User: I have a nanobody designed against a YdhG-like domain-containing protein from Opitutae.

Target: MKTRASLDPAAAFPDPKQKPTDVDLKAVLGVAFAPLDRVLADLQDACPRATSDWQYSNQAGWYRLALLKKRRLFYLVPQRGAFRLSLILGAKAIAALQQGSHARAIATLLKTAKRYPEGTAFSFDRDSCDPVLIEALLAAKLAH

Starting design: EVQLVESGGGLVQAGGSLRLSCVASGITVGDAVLAWYRQPPGNERDWVATIFGRITLYADSVKGRFTVSRDNAKNTLYLQMNSLEPEDTATYYCWDTVNDIWGQGTLVTVSS

Modelled complex:
Amino acid sequence: MKTRASLDPAAAFPDPKQKPTDVDLKAVLGVAFAPLDRVLADLQDACPRATSDWQYSNQAGWYRLALLKKRRLFYLVPQRGAFRLSLILGAKAIAALQQGSHARAIATLLKTAKRYPEGTAFSFDRDSCDPVLIEALLAAKLAH
Amino acid sequence: EVQLVESGGGLVQAGGSLRLSCVASGITVGDAVLAWYRQPPGNERDWVATIFGRITLYADSVKGRFTVSRDNAKNTLYLQMNSLEPEDTATYYCWDTVNDIWGQGTLVTVSS
């Protein structure tokens, strides 16, 4: 039997009874908010019909799931003074990115990417969060 | 209801150029995720290009020769095809990836 994941001590919003607000998110992230906000603003401009909502995980606490219609775009897991933003891409999407001007960046991301049956997870933090690269990942994800 | 209508296909000699159009209704091209695919005779559909936000992506086989763009005022997606080769012969489709809607396609034939 696989053990169930325990709550990450770094989880920003561990209490399932206290759904966070956008003000709570900004406060918890502190200096990490600006790089995240830049990415989210660019994605909102590129995809104004995208939506997001809070979800709860026994491991991550409250996190944001971004959607475009029924398509999952990315997962945002807030942590104290930090965040993890993750996208899951299938093999065809990854192959498309390896053919293009983003090939070097993708090779770097693949070094730390985690593989699942449903795809490969690419993760970003406040230091690696690049709106152009994330938009490229989404473009490939949605086209394949 | 989303509709995509491709046009601009035809017969062209190798080395020539052609511009395909995909006129959209029921969506706004400027905030959509759109792709060009092509189906060579007797083969499966192959990805050609994608446009999303400020990002364009191209298959290696067309890179440097094809350019995807859009005109938001006309709600139209374009594929400019230069330096055409006989291997580019295919029916070209535009695809709204989010709504999973395909156009009916436009045939491009490149003669040697």

How does it sit?

Reply: All structures and binding outcomes here are computed, not measured. Numbering is sequential along each chain, with no antibody scheme.

In CDR2, Phe52, Ile55 and Leu57 gather around the target's helical Ala139, while the binder's Arg54 forms salt bridges with target Asp42 and Glu135. CDR1 touches target Pro48 and Leu142, and CDR3 reaches target Leu68, Lys69, Leu142 and Ala143. The framework also makes contact.

User: If you tried Val33Trp with Ile55Phe, what would you anticipate?

Reply: A large decline in predicted binding. Val33 rests against target Leu142, and Ile55 against target Glu135, Ala136 and Ala139, but the mutant has no reliable placement. The rings may be too bulky, though neither can be blamed individually.

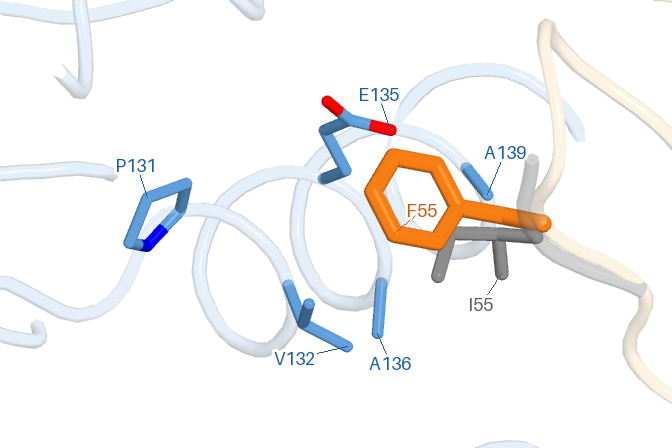
Ile55Phe is overlaid on the earlier pose, with the old side chain gray, the new one orange, and target residues including Glu135, Ala136 and Ala139 blue. Each close-up shows one of several predicted models, with close polar atoms joined by dashes; a bond that most other predictions lack is treated as absent in the text.

User: What does Arg54Thr with Leu57Gly do to binding?

Reply: It greatly weakens predicted binding. Threonine cannot make arginine's salt bridges, and glycine removes the side chain lying against target Leu97, Ala139 and Ala140. Either loss could explain why no convincing complex emerges.

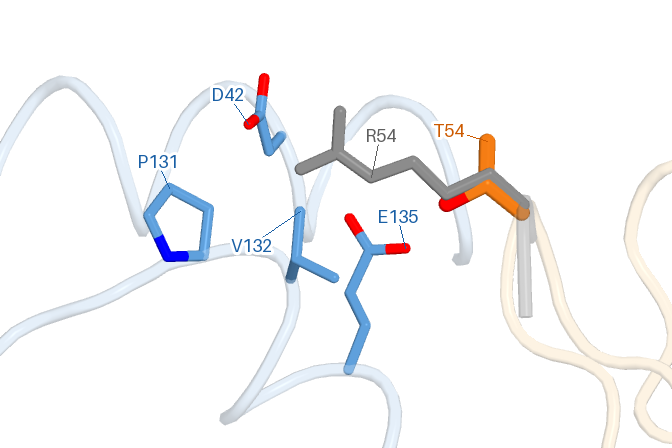
Arg54Thr is superimposed on the earlier pose beside target Asp42 and Glu135.

User: Does the Gly30Lys mutant lose affinity?

Reply: No, it gains predicted affinity and becomes the running best. Gly30 in CDR1 has no consistent contact, whereas lysine just grazes target Asp45. Attraction between their opposite charges may help.

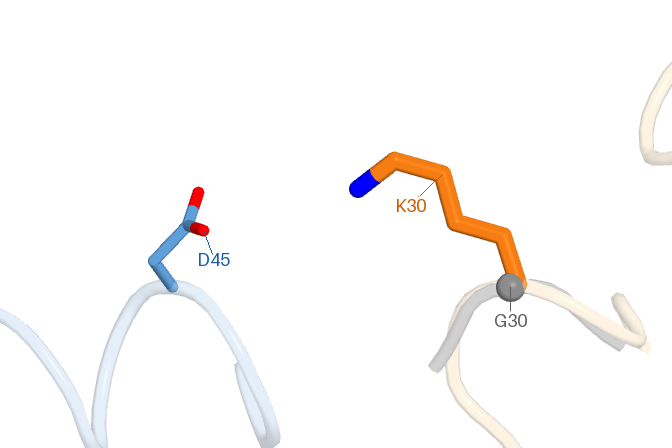
Gly30Lys appears with target Asp45.

User: Would swapping the running best for the Leu57Tyr mutant improve our hit?

Reply: No, it is a major predicted setback, with no dependable binding pose. The space leucine fills beside target Leu97, Ala139 and Ala140 may be too tight for a rigid ring.

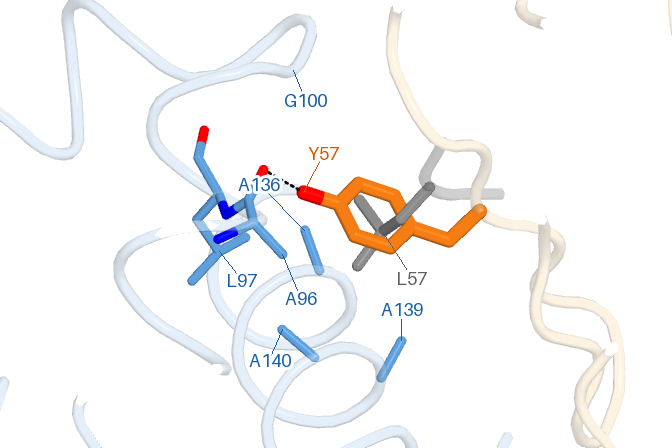
Leu57Tyr is shown among target Leu97, Ala136, Ala139 and Ala140.

User: What would you expect from Phe52Asn?

Reply: A steep decline in modelled binding. Phe52 lies against target Ala46, Cys47, Glu135, Leu138 and Ala139. Small, polar asparagine probably cannot cover this mostly nonpolar patch, and the mutant's position becomes uncertain.

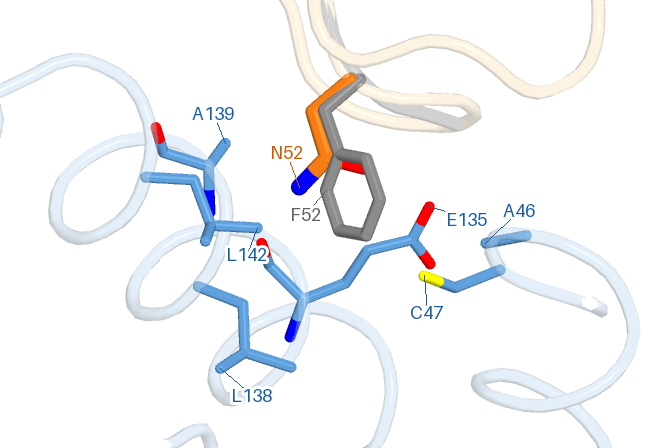
Phe52Asn is overlaid on the earlier pose near target Ala46, Cys47, Leu138 and Ala139.

User: What do Leu57Thr and Tyr58Phe do together?

Reply: They sharply weaken predicted binding, leaving no trustworthy pose. Threonine may be too short to replace leucine against the target's helices, while phenylalanine removes the hydroxyl from a residue that skims target Gln99. This pair alone cannot separate those effects.

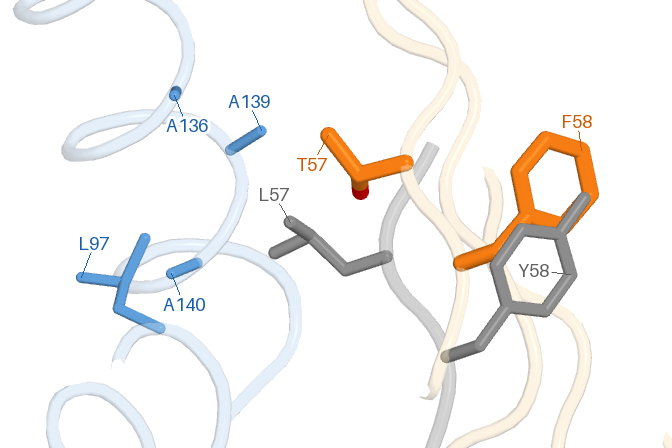
Leu57Thr and Tyr58Phe appear with target Leu97, Ala136, Ala139 and Ala140.

User: Does Leu57Gln with Thr97Ser cost affinity?

Reply: No, predicted affinity rises, and both mutations join Gly30Lys in the running best. Gln57 trades leucine's nonpolar contacts for hydrogen bonds to the backbone of target Ala136 and Ala140. In CDR3, Ser97 keeps threonine's hydrogen bond to the target's Leu142 backbone but gives up its packing against target Leu142 and Ala143. Glutamine's bonds could explain the gain, but neither mutation is tested alone.

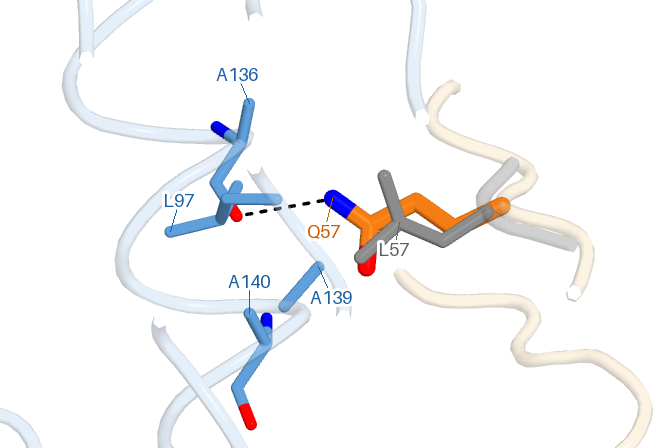
Leu57Gln is shown beside target Leu97, Ala136, Ala139 and Ala140.

User: Would adopting Ala35Lys improve our hit?

Reply: No, the prediction is a severe setback. Ala35 in CDR1 lightly touches target Ala143. A long, charged side chain probably lacks room there, and the mutant cannot be placed reliably.

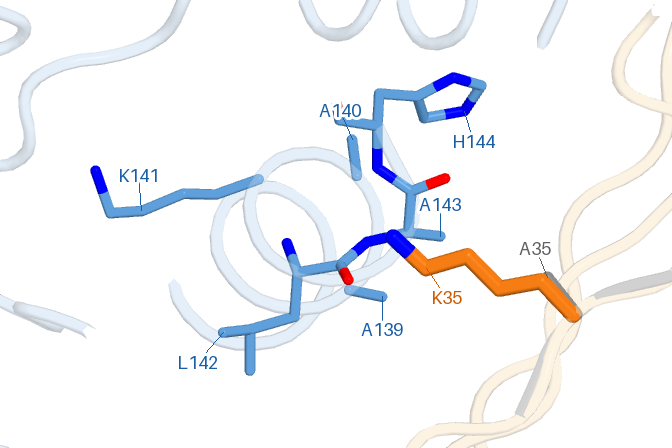
Ala35Lys is laid onto the earlier pose near target Leu142, Ala143 and His144.

User: If you tried Ile55Lys, what would you anticipate?

Reply: A large drop in computed binding. Lysine still touches target Glu135 but loses isoleucine's contacts with target Ala136 and Ala139. The binder's Arg54 also loses its salt bridge and backbone hydrogen bond to that glutamate. A new backbone hydrogen bond from binder Ser97 to target Arg71 apparently cannot compensate.

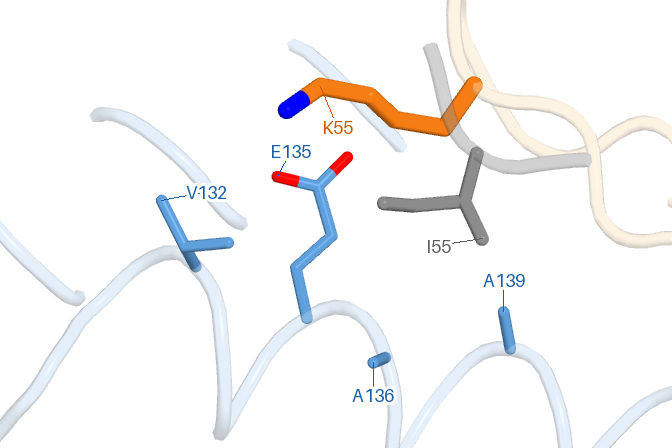
Ile55Lys appears with target Glu135, Ala136 and Ala139.

User: What does Gly53Val with Val98Asp do?

Reply: It weakens predicted binding greatly, and no clear pose remains. Gly53 in CDR2 only brushes target Ala46 and Glu135, while Val98 in CDR3 leans on target Leu68 and Lys69. Branched valine may fit poorly at 53, or aspartate may spoil the packing at 98 despite the nearby positive charge.

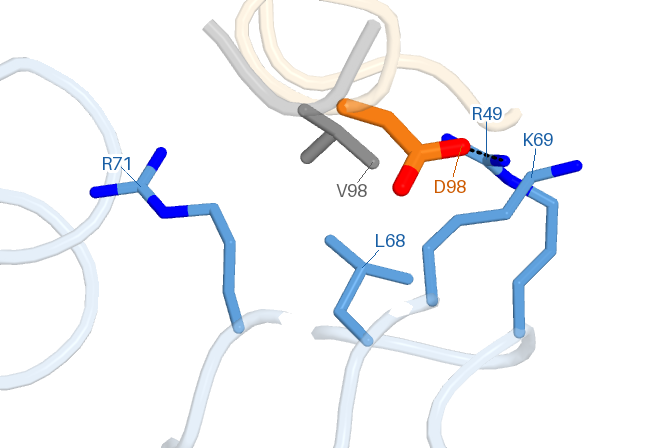
Val98Asp is shown with target Arg49, Leu68, Lys69 and Arg71.

User: Does the Gly53Tyr mutant lose affinity?

Reply: No, it gains modelled affinity and becomes the running best. Tyrosine spreads across target Asp45, Ala46 and Glu135, where glycine offers very little contact. That seems to outweigh losing the backbone hydrogen bond from binder Arg54 to target Glu135.

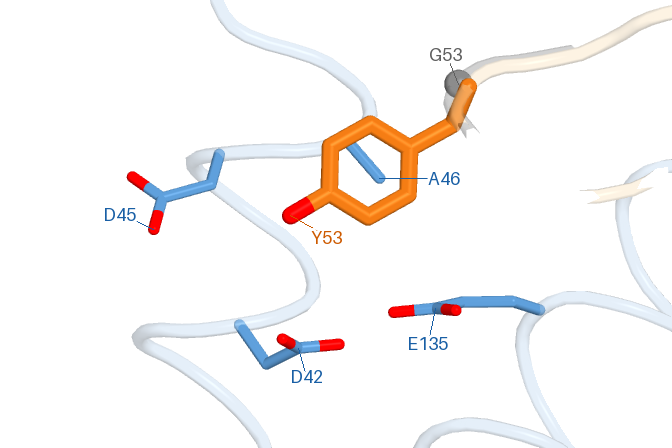
Gly53Tyr appears beside target Asp45, Ala46 and Glu135.

User: Would switching to the Arg54Tyr mutant be an improvement?

Reply: No, it is a large predicted setback, without a credible pose. Neutral tyrosine cannot form salt bridges with target Asp42 and Glu135, which suggests that arginine's charge matters.

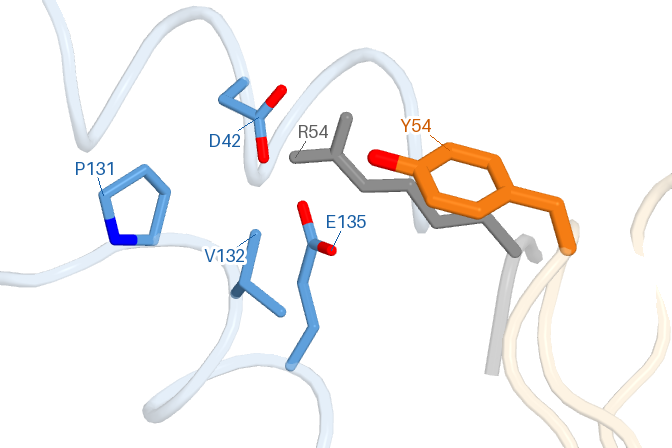
Arg54Tyr is overlaid on the earlier pose with target Asp42 and Glu135.

User: What outcome would you expect from Asp31Ile?

Reply: Essentially no change in predicted binding, so Asp31 stays in CDR1. Isoleucine keeps the contact with target Pro48 and adds target Arg49. However, binder Phe52 loses touch with target Cys47, and binder Arg54 loses its salt bridge to target Asp42. These changes may cancel.

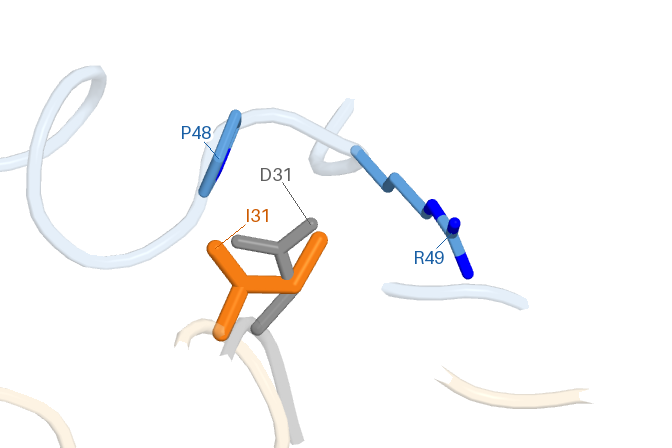
Asp31Ile is shown with target Pro48 and Arg49.

User: What does Tyr58Phe do alone?

Reply: Nothing notable: predicted binding holds steady, and the running best keeps Tyr58. Its faint contact with target Gln99 disappears at little apparent cost. This points toward Leu57Thr as the problem in the earlier pair, although the surrounding design now differs.

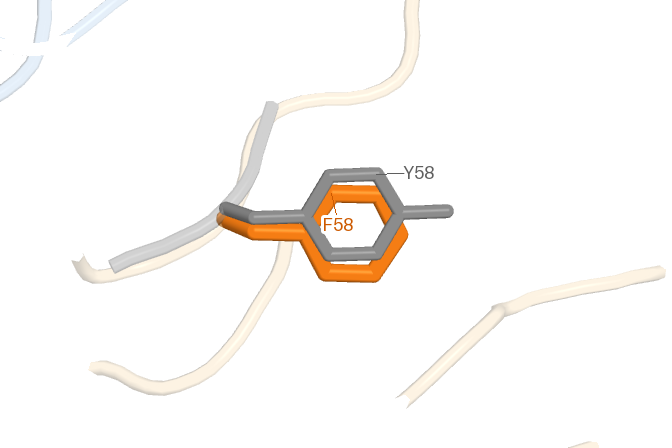
Tyr58Phe is shown with no target residue close enough to draw.

User: Does the Tyr53Leu mutant lose affinity?

Reply: Yes, predicted affinity falls sharply. Leucine retains target Ala46 but loses target Asp45 and Glu135. Binder Arg54 loses its bridge to target Asp42, and binder Ile55 leaves target Ala136, although binder Gln57 gains contact with target Ala139. Tyrosine's broad ring and polar tip probably suit this partly acidic surface better.

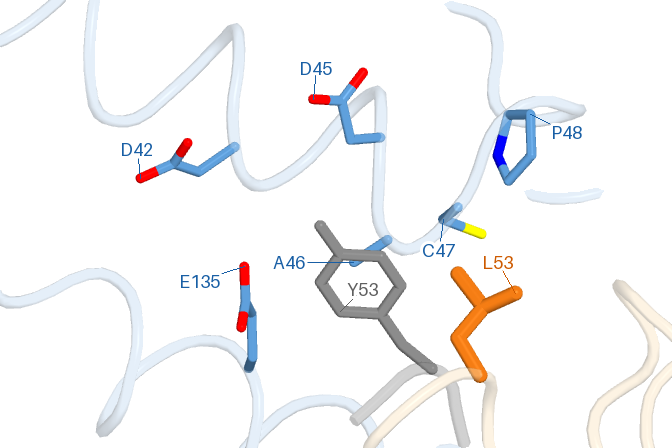
Tyr53Leu appears among target Asp42, Asp45, Ala46 and Glu135.

User: Would replacing the running best with the Asn99Phe mutant help?

Reply: No, modelled binding is far worse. Asn99 in CDR3 hydrogen-bonds to target Lys69, which phenylalanine's side chain cannot do. That loss, or the added bulk, may be why the pose becomes uncertain.

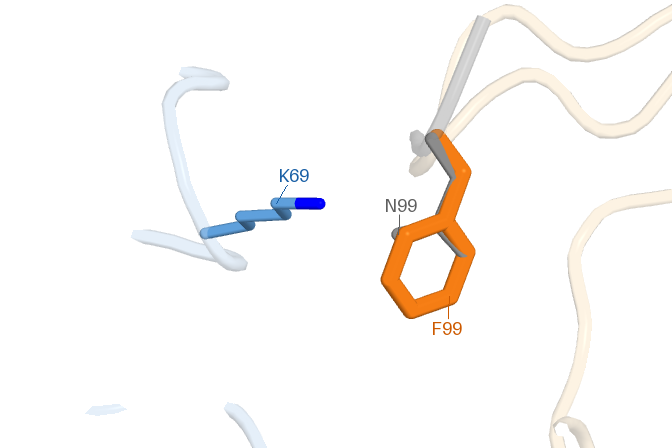
Asn99Phe is superimposed on the earlier pose beside target Lys69.

User: If you tried Ile55Tyr, what would you anticipate?

Reply: A large decline in predicted binding. Tyrosine touches and hydrogen-bonds to target Glu135 but abandons target Ala136 and Ala139. Also lost are binder Trp47's contact with target Ala96, binder Arg54's bridge to target Asp42, and binder Gln57's bond to the target's Ala136 backbone. The larger ring may shift the whole interface.

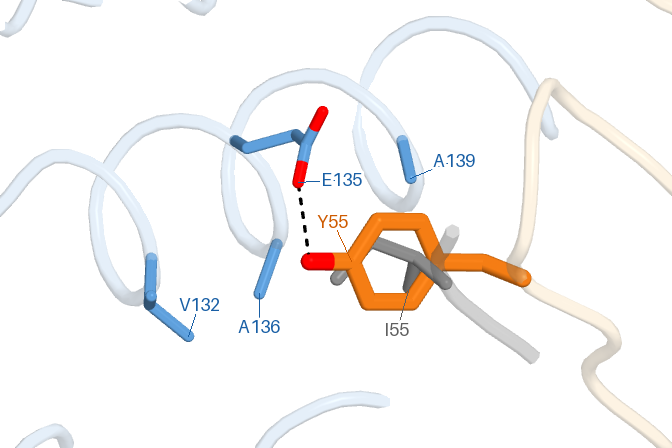
Ile55Tyr is shown with target Glu135, Ala136 and Ala139.

User: Which design comes out best, and what does this target want?

Reply: The best carries Gly30Lys, Gly53Tyr, Leu57Gln and Thr97Ser. It is predicted to bind far better than the starting design, with a confidently modelled interface.

Final design: EVQLVESGGGLVQAGGSLRLSCVASGITVKDAVLAWYRQPPGNERDWVATIFYRITQYADSVKGRFTVSRDNAKNTLYLQMNSLEPEDTATYYCWDSVNDIWGQGTLVTVSS

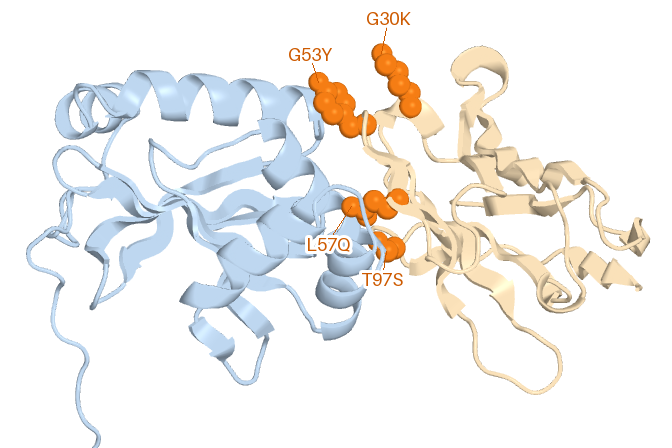
The whole final complex shows the target in pale blue, the binder in pale orange, and the side chains that differ from the start as orange spheres.

The predictions favor a closely fitted CDR2: aromatic Phe52 on the nonpolar patch, Tyr53 across its acidic edge, positive Arg54 at target Asp42 and Glu135, and compact, nonpolar Ile55 against target Ala136 and Ala139. They also favor binder Lys30 near target Asp45, and the binder's Gln57 and Ser97 as a pair, both hydrogen-bonding to the target's backbone.

In CDR3, polar Asn99 suits target Lys69, with binder Val98 packing alongside. The framework's Tyr37, Trp47, Asp60 and Lys63 also make contacts, though their importance is untested. Binder positions 31 and 58 tolerate the substitutions tried.

The predictions argue against lysine at binder position 35, asparagine at 52, leucine at 53, losing the charge at 54, lysine or tyrosine at 55, and aromatic rings at 57 or 99. They favor adding contact where the binder has little, while preserving its salt bridges and its snug fit against the target's alanines.